# Editing a two-helix minibinder for a Chloroflexota beta flower protein

The target is a 4-fold beta flower domain-containing protein from a Chloroflexota bacterium.

Target sequence: MAKKKRKERPGYIWNTYGDWCATLVDGHIWDLRGNWIGWIDENRDVYKADGEWIGTLSRDMRILRKRTARSRALQEHIPETPPKPELPARATLPPSFAELTYSEIDVLEEDPQAFQRISDLKKDMD

Starting binder sequence: MSLDEYGRRIRQINRESHHEMQAELARLYASGEPTEAAERRIIEKYGRLRQEAFRELLRDYLA

Predicted starting complex, target first:
């Protein structure tokens, strides 16, 4: 499957309510206004633009973490902001979501401002 | 029912299901009670509501 020329379809990132929260394109995450706000790695771990891990992207496109998840150090290797891709103006219908267990937290439902929040690990904020 | 209305109904069902499930699980964990029956009941309750919404959508397509 070398040399695919087909554009990757955008992924719609949701909270459990079915609100469209962000768009995933080529591993990069864009807010609804088209700003780059983070990325995922090969394990689908989700990082904010400042390198803070916030959860893992589920198969049904929610950002989830375990209730007992421990803090991680900031990711030092932050990718360069990619060129802005073509982004959809509207989401599709949300998928059917599996019910969460007690141990699972929907990150964007718990904290709708998760991508905008400045990491607690930054000590020199004015 | 339009696709937009269906989407709003599903979002409302998702919100209600999530709140009910999380509240019930938190209560049961705090009391040390088993959760399986409550989980099954809530899944079935909201499964029926999703099914009803989908049938309403299809009815308009078949009219």
């Amino acid at each position: 499957m070398a040399k695919k020329k087909r554009k990757e379809r955008p992924g719609y990132i949701w909270n459990t309510y079915g609100d469209w929260c962000a768009t995933l394109v080529d591993g990069h995450i864009w807010d609804l206004r088209g700003n780059w706000i983070g990325w995922i790695d090969e394990n689908r771990d989700v990082y904010k633009a400042d390198g803070e891990w916030i959860g893992t992207l589920s198969r049904d496109m929610r950002i989830l973490r375990k209730r007992t998840a421990r803090s991680r150090a900031l990711q030092e290797h932050i990718p360069e902001t990619p060129p802005k891709p073509e982004l959809p103006a509207r989401a599709t219908l949300p998928p059917s979501f599996a019910e969460l267990t007690y141990s699972e937290i929907d990150v964007l439902e718990e904290d709708p401002q998760a991508f905008q929040r400045i990491s607690d690990l930054k000590k020199d904020m004015d | 029912m339009s696709l937009d209305e269906y989407g709003r109904r599903i979002r409302q069902i998702n919100r209600e299901s999530h709140h009910e499930m999380q509240a019930e699980l938190a209560r049961l964990y705090a009391s040390g009670e088993p959760t399986e029956a409550a989980e099954r009941r809530i899944i079935e309750k909201y499964g029926r509501l999703r099914q009803e919404a989908f049938r309403e959508l299809l009815r308009d397509y078949l009219a």

Nothing here is measured in a lab: every structure and every effect of an edit is a computed prediction.

## 1. What does A26P do to the binder's first helix?

The starting design serves as the current lead, and its A26 just grazes target Y102. The variant comes out far behind in the prediction, with no reliable placement on the target. Proline lacks a backbone NH and disrupts helices, so it may distort the stretch where binder L25 and Y29 meet target Y102.

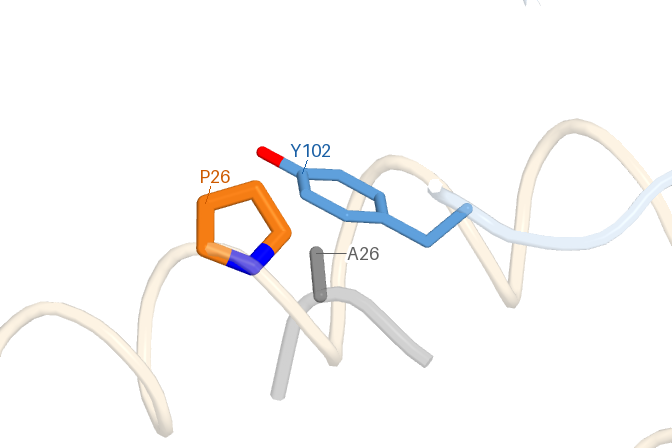
A26P is shown near target Y102, with the old side chain gray, the new one orange and target residues blue, as in all close-ups. The close-ups each come from a single predicted structure, whose polar contacts are dashed; the description keeps to bonds found in a majority of the models.

## 2. How does R11V+N14L fare?

In helix 1, binder R11 lies against target G18 and forms a salt bridge with target D19, while binder N14 rests on target Y17. The modelled interaction gets much weaker, and the binding position becomes uncertain. Neither new side chain can form hydrogen bonds, which may matter beside this loop, but their effects cannot be separated.

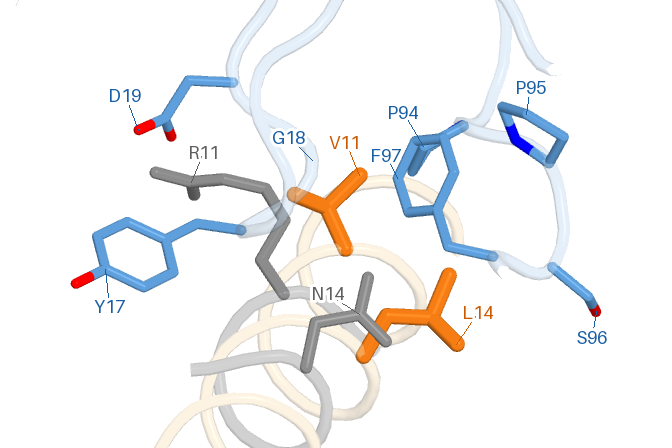
R11V+N14L is overlaid on the earlier pose, near target Y17, G18 and D19.

## 3. What follows from R50L?

Binder R50, in helix 2, makes only a glancing contact with target E99. The edit is expected to reduce affinity sharply and leaves no dependable model of the complex. Charge attraction reaches beyond direct contact, so arginine may contribute more near this glutamate than its light touch suggests.

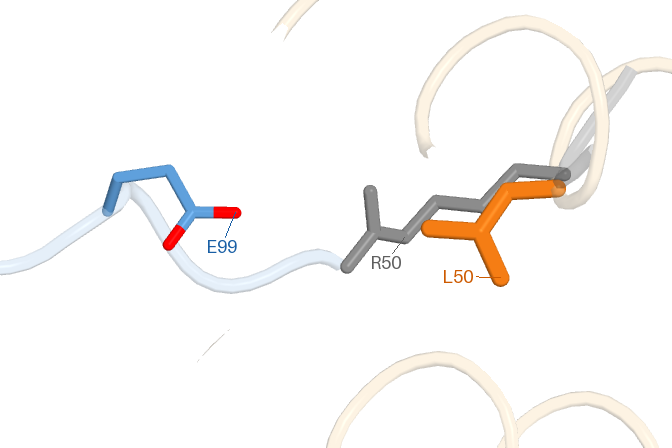
R50L is overlaid on the earlier pose beside target E99.

## 4. What is the effect of L3V+I43L?

Binder L3, at the start of helix 1, brushes target L93, and binder I43 in helix 2 sits against target E99. The variant comes out behind in the prediction, and its new contacts are unclear. Both edits stay hydrophobic, so altered reach or branching could be responsible, at either position.

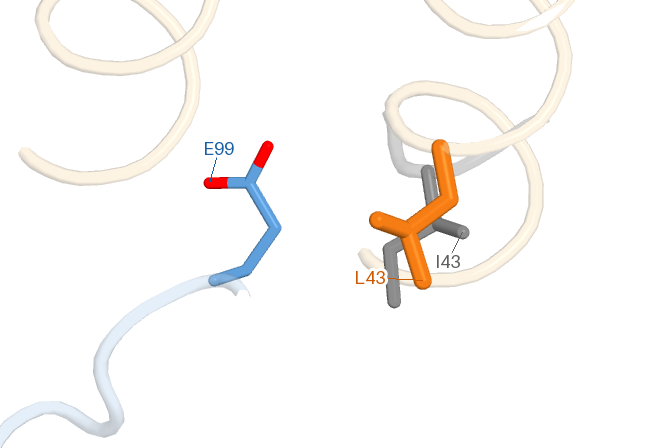
I43L appears beside target E99.

## 5. Where does R15Q+H18K leave the design?

Midway along helix 1, binder R15 leans on target Y17. Binder H18 contacts target T16, Y17 and E109, hydrogen bonding to the last. The modelled interaction gets weaker, without a settled pose. Lysine could in principle pair with target E109, but any such gain may be outweighed by losing the histidine ring or the arginine.

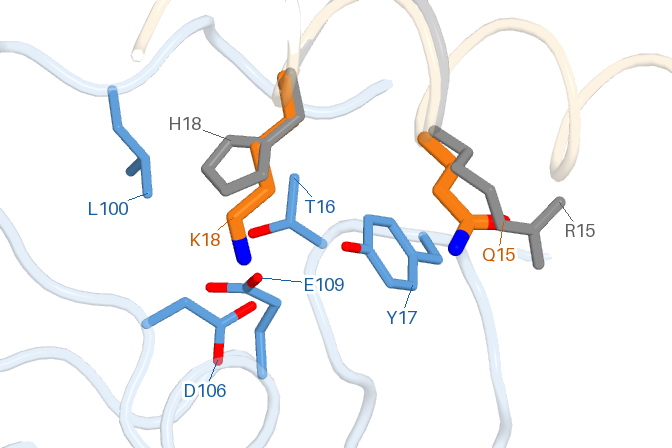
R15Q+H18K is overlaid on the earlier pose, near target T16, Y17 and E109.

## 6. What happens with L3V+Q22F?

Binder L3 lightly touches target L93, and binder Q22 in helix 1 skims target R67, L100, T101 and Y102. The pair is predicted to be damaging, and its placement is unresolved. Phenylalanine may fit poorly in this partly polar spot. However, variant 4 shares L3V and also falls behind, so the valine could explain both results.

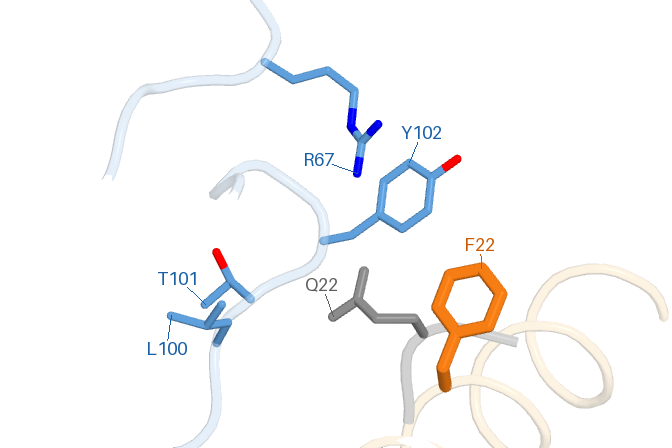
Q22F is drawn among target R67, L100, T101 and Y102.

## 7. What does R11Q do?

Binder R11 contacts target G18 and makes the salt bridge to target D19. The edit is expected to enhance affinity greatly, and this variant becomes the current lead.

Binder Q11 hydrogen bonds to target D19 and the backbone of target G18, and nestles against target G18 and P94. Binder N14 also gains a hydrogen bond to the backbone of target P95. The shorter, neutral amide probably lets the helix sit more snugly against these loops while still satisfying their polar groups, a fit apparently worth more than the salt bridge.

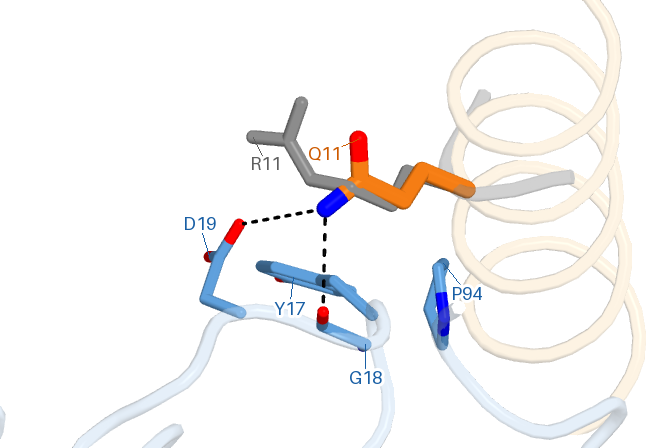
R11Q is shown with target Y17, G18, D19 and P94.

## 8. How does the binder respond to Q11F+R15W+H18L?

All three edits lie in helix 1. Binder Q11 bonds to target G18 and D19, binder R15 rests on target Y17, and binder H18 now lies against target T16 and E109. The modelled interaction gets far weaker, with no trustworthy pose. Bulky rings may crowd the loop, and position 11 can no longer make its hydrogen bonds, though no single edit can be blamed.

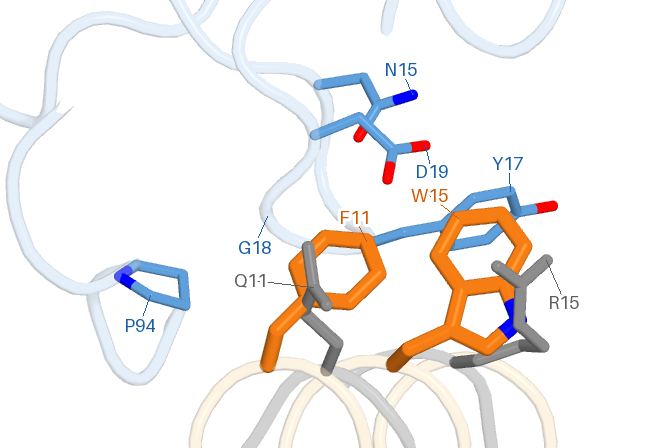
Q11F and R15W are overlaid on the earlier pose, near target Y17, G18 and D19.

## 9. What comes of H18Y+R50K?

Binder H18 touches target T16 and E109, and in the current lead binder R50 lies against target S96. The combination is predicted to be highly damaging, and the binder finds no clear seat. Tyrosine may be too large for the histidine's space, or lysine may lack the reach and hydrogen bonding of arginine despite sharing its charge.

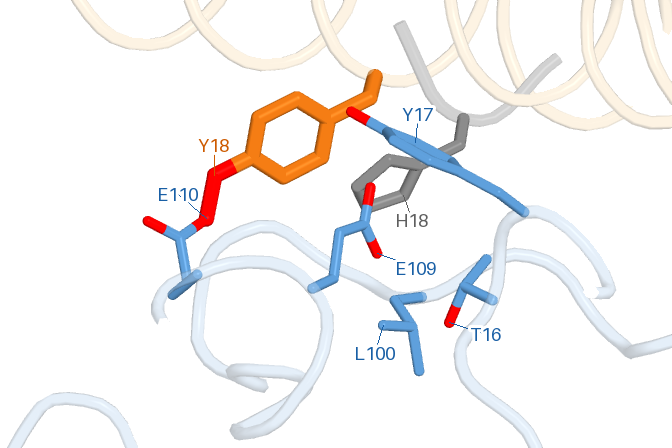
H18Y is shown near target T16, Y17 and E109.

## 10. How does N14F+A26I+Y46T compare?

Binder N14 lies against target Y17 and hydrogen bonds to the backbones of target Y17 and P95. Binder A26 grazes target Y102, while Y46 in binder helix 2 has no lasting target contact. The variant comes out far behind in the prediction, its pose uncertain. Losing the asparagine's bonds is a plausible cause, but isoleucine and threonine, both less suited to helices, could contribute.

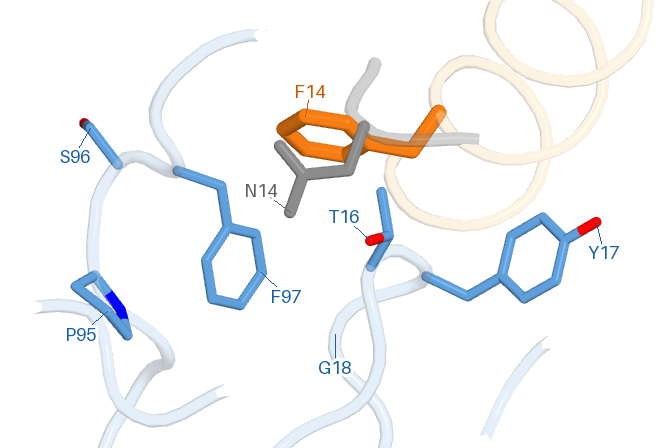
N14F is drawn near target Y17, G18 and P95.

## 11. What does Q11M+A26L+I42T change?

Binder Q11 contacts target G18, D19 and P94, binder A26 skims target Y102, and I42 in binder helix 2 makes no consistent target contact. These edits are expected to reduce affinity severely, and the complex cannot be modelled reliably. Methionine resembles glutamine in size but lacks its amide, which may be the problem. Crowding at position 26 or looser helix packing at 42 is also possible.

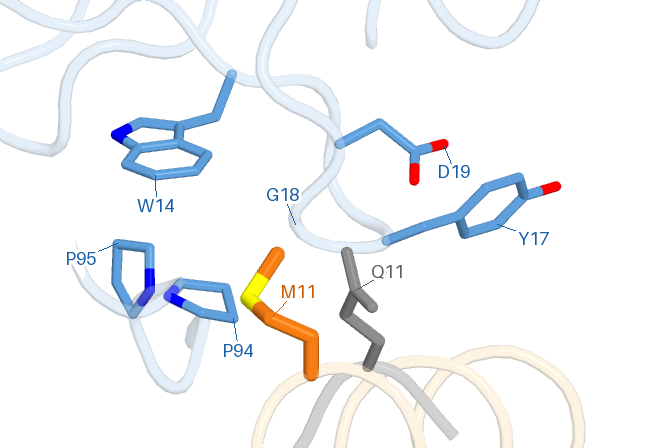
Q11M is overlaid on the earlier pose, near target G18, D19 and P94.

## 12. What is the result of G7D?

Binder G7, early in helix 1, sits just within reach of target L93 and P94. With this edit alone, the modelled interaction gets much weaker and loses its defined pose. Glycine probably leaves room for a close approach, whereas aspartate pushes a charged group toward two nonpolar residues.

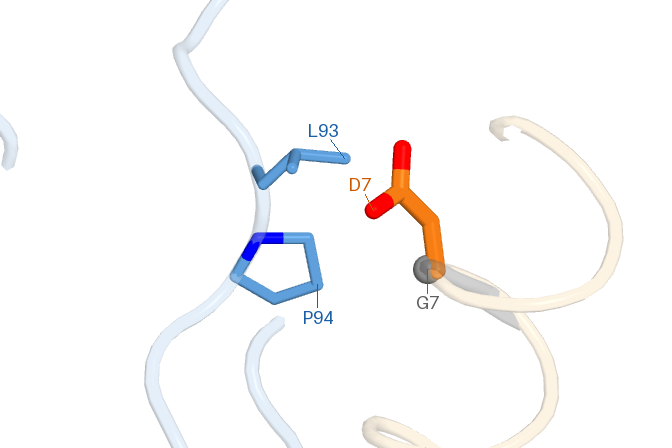
G7D is overlaid on the earlier pose beside target L93 and P94.

## 13. How does H18K+M21Y+Y29L turn out?

Along helix 1, binder H18 meets target T16 and E109, binder M21 meets target E99, and binder Y29 meets target Y102. The set is predicted to be very damaging, leaving the new contacts unknown. Disturbing three contact points, including a tyrosine pair, may be too much. H18K also features in the setback of variant 5, but neither variant isolates it.

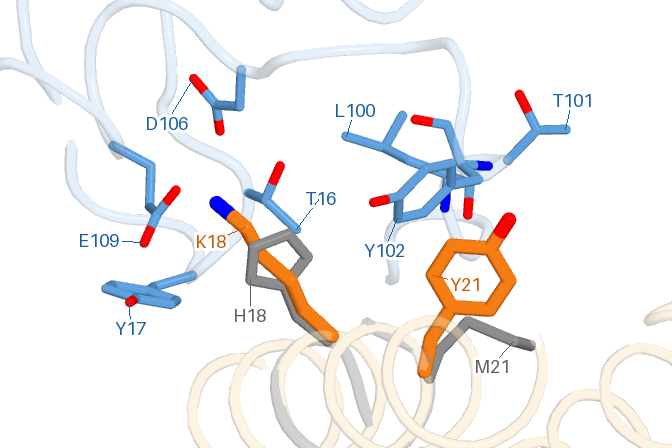
H18K and M21Y are overlaid on the earlier pose, near target T16, Y102 and E109.

## 14. What does the charge reversal R15E do?

Binder R15 rests against target Y17. The edit is expected to reduce affinity strongly, and no convincing pose emerges. Arginine's flat, positive tip suits an aromatic ring, while glutamate offers no such attraction and may be repelled by acidic residues such as target D19.

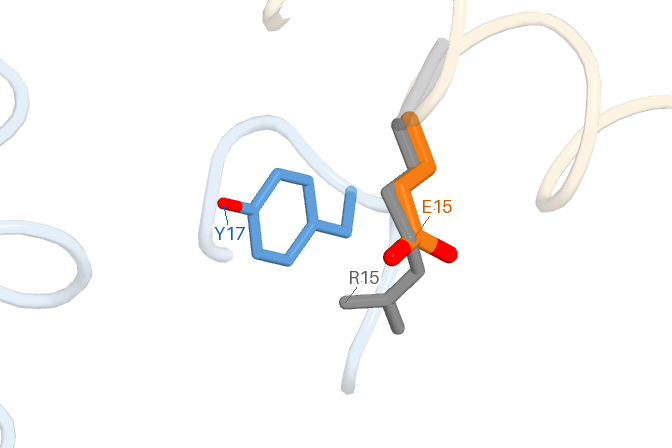
R15E appears beside target Y17.

## 15. And what about R50E?

Binder R50 lies against target S96, on the loop that also carries target E99. The variant comes out far behind in the prediction, without a dependable placement. Repulsion from target E99 is likely, but neutral leucine also does badly in variant 3, suggesting that the loss of arginine itself matters.

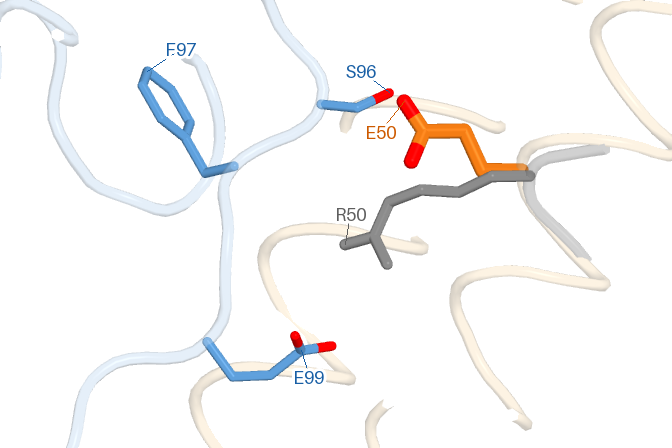
R50E is overlaid on the earlier pose, near target S96, F97 and E99.

## 16. What effect does E39D+R40Q have?

Binder E39 and R40 sit in helix 2, and neither keeps up a contact with the target. The pair is predicted to be advantageous, and the variant takes over as the current lead.

Binder D39 just reaches target Y102, while binder Q40 still has no regular partner. Elsewhere, binder I43 settles against target E99 and T101, and binder Q51 hydrogen bonds to target S96. Three contacts disappear: binder Q11 with target P94, binder N14 with target P95, and binder S17 with target E99. The edits may shift helix 2 toward the target, but their own contacts do not explain the gain.

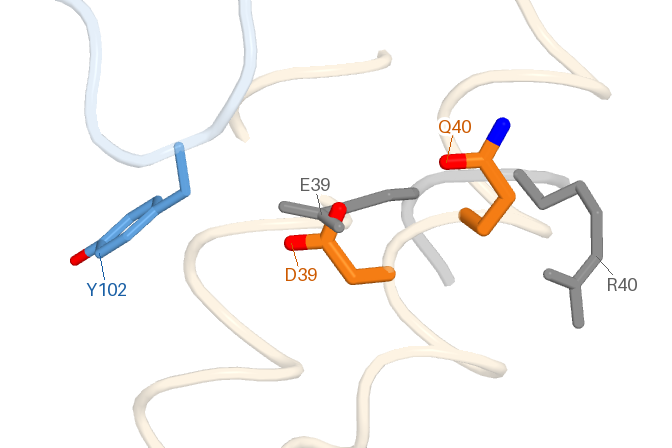
E39D+R40Q is shown near target Y102, with the earlier binder overlaid on the variant's pose.

## 17. What does H19N+M21K+F54L bring?

In the current lead, binder M21 in helix 1 lies against target E99. Neither nearby H19 nor F54 in binder helix 2 holds a persistent target contact. The modelled interaction gets stronger, so all three edits are carried forward.

Binder N19 rests on target Y17 and hydrogen bonds to it. Binder K21 forms a salt bridge with target E99 and a hydrogen bond to the backbone of target L100, while binder L54 remains away from the interface. Lysine keeps a long, flexible chain like methionine's and adds a complementary charge. Both new polar links plausibly help, though the credit belongs to the set.

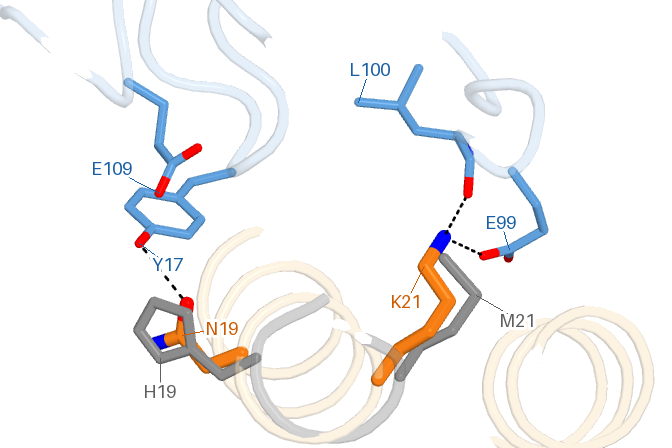
H19N and M21K are drawn with target Y17, E99, L100 and E109.

## 18. How does N14I+R15L+I43M perform?

Binder N14 and R15 both contact target Y17, with N14 also bonding to its backbone, and binder I43 sits against target T101. The variant comes out far behind in the prediction, with its pose in doubt. Nonpolar side chains probably cannot replace the hydrogen bond and charge around target Y17, although the methionine may share responsibility.

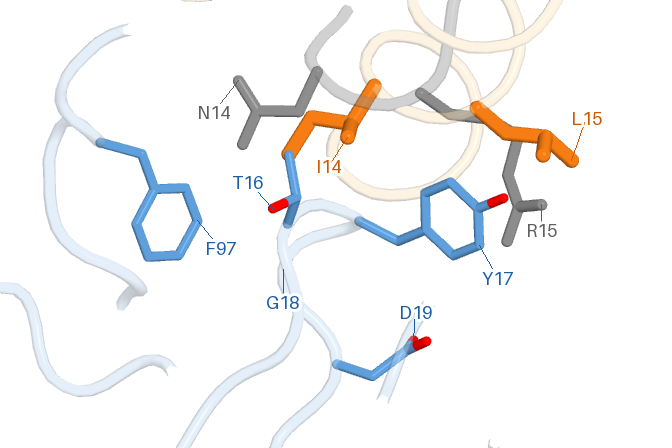
N14I and R15L are shown near target T16, Y17 and G18.

## Which design ranks highest overall?

Variant 17 does, carrying R11Q+H19N+M21K+E39D+R40Q+F54L. It comes out far ahead of the starting design in the prediction, and its interface is modelled with confidence.

Final binder sequence: MSLDEYGRRIQQINRESHNEKQAELARLYASGEPTEAADQRIIEKYGRLRQEALRELLRDYLA

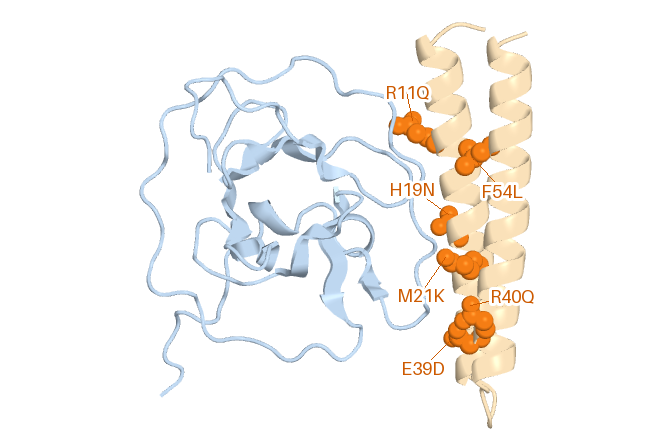
The whole final complex shows the target in pale blue, the binder in pale orange and side chains that differ from the start as orange spheres.

## What does this target want from a binder?

The predictions favor polar side chains on helix 1 facing the target's T16 to D19 loop. Glutamine at binder position 11, bonded to the backbone of target G18, is the one gain traced to a single edit. Binder N14, R15 and N19 gather around target Y17, and binder H18 bonds to target E109.

At target E99, the models favor positive partners: binder K21 and R50 both form salt bridges there and also bond to the backbones of target L100 and F97, respectively. Binder Q51 adds a hydrogen bond to target S96, and binder D4 pairs with target R90. Hydrophobic and aromatic contacts flank this polar center, with binder L3 and Y6 on target L93, binder L25 and Y29 on target Y102, and binder I43 on target T101.

The predictions argue against acidic residues at binder positions 7, 15 and 50, leucine at 50, and proline at 26. They also disfavor hydrophobic replacements at 11, 14 and 15 and the substitutions tried for H18, although that evidence comes only from combined edits.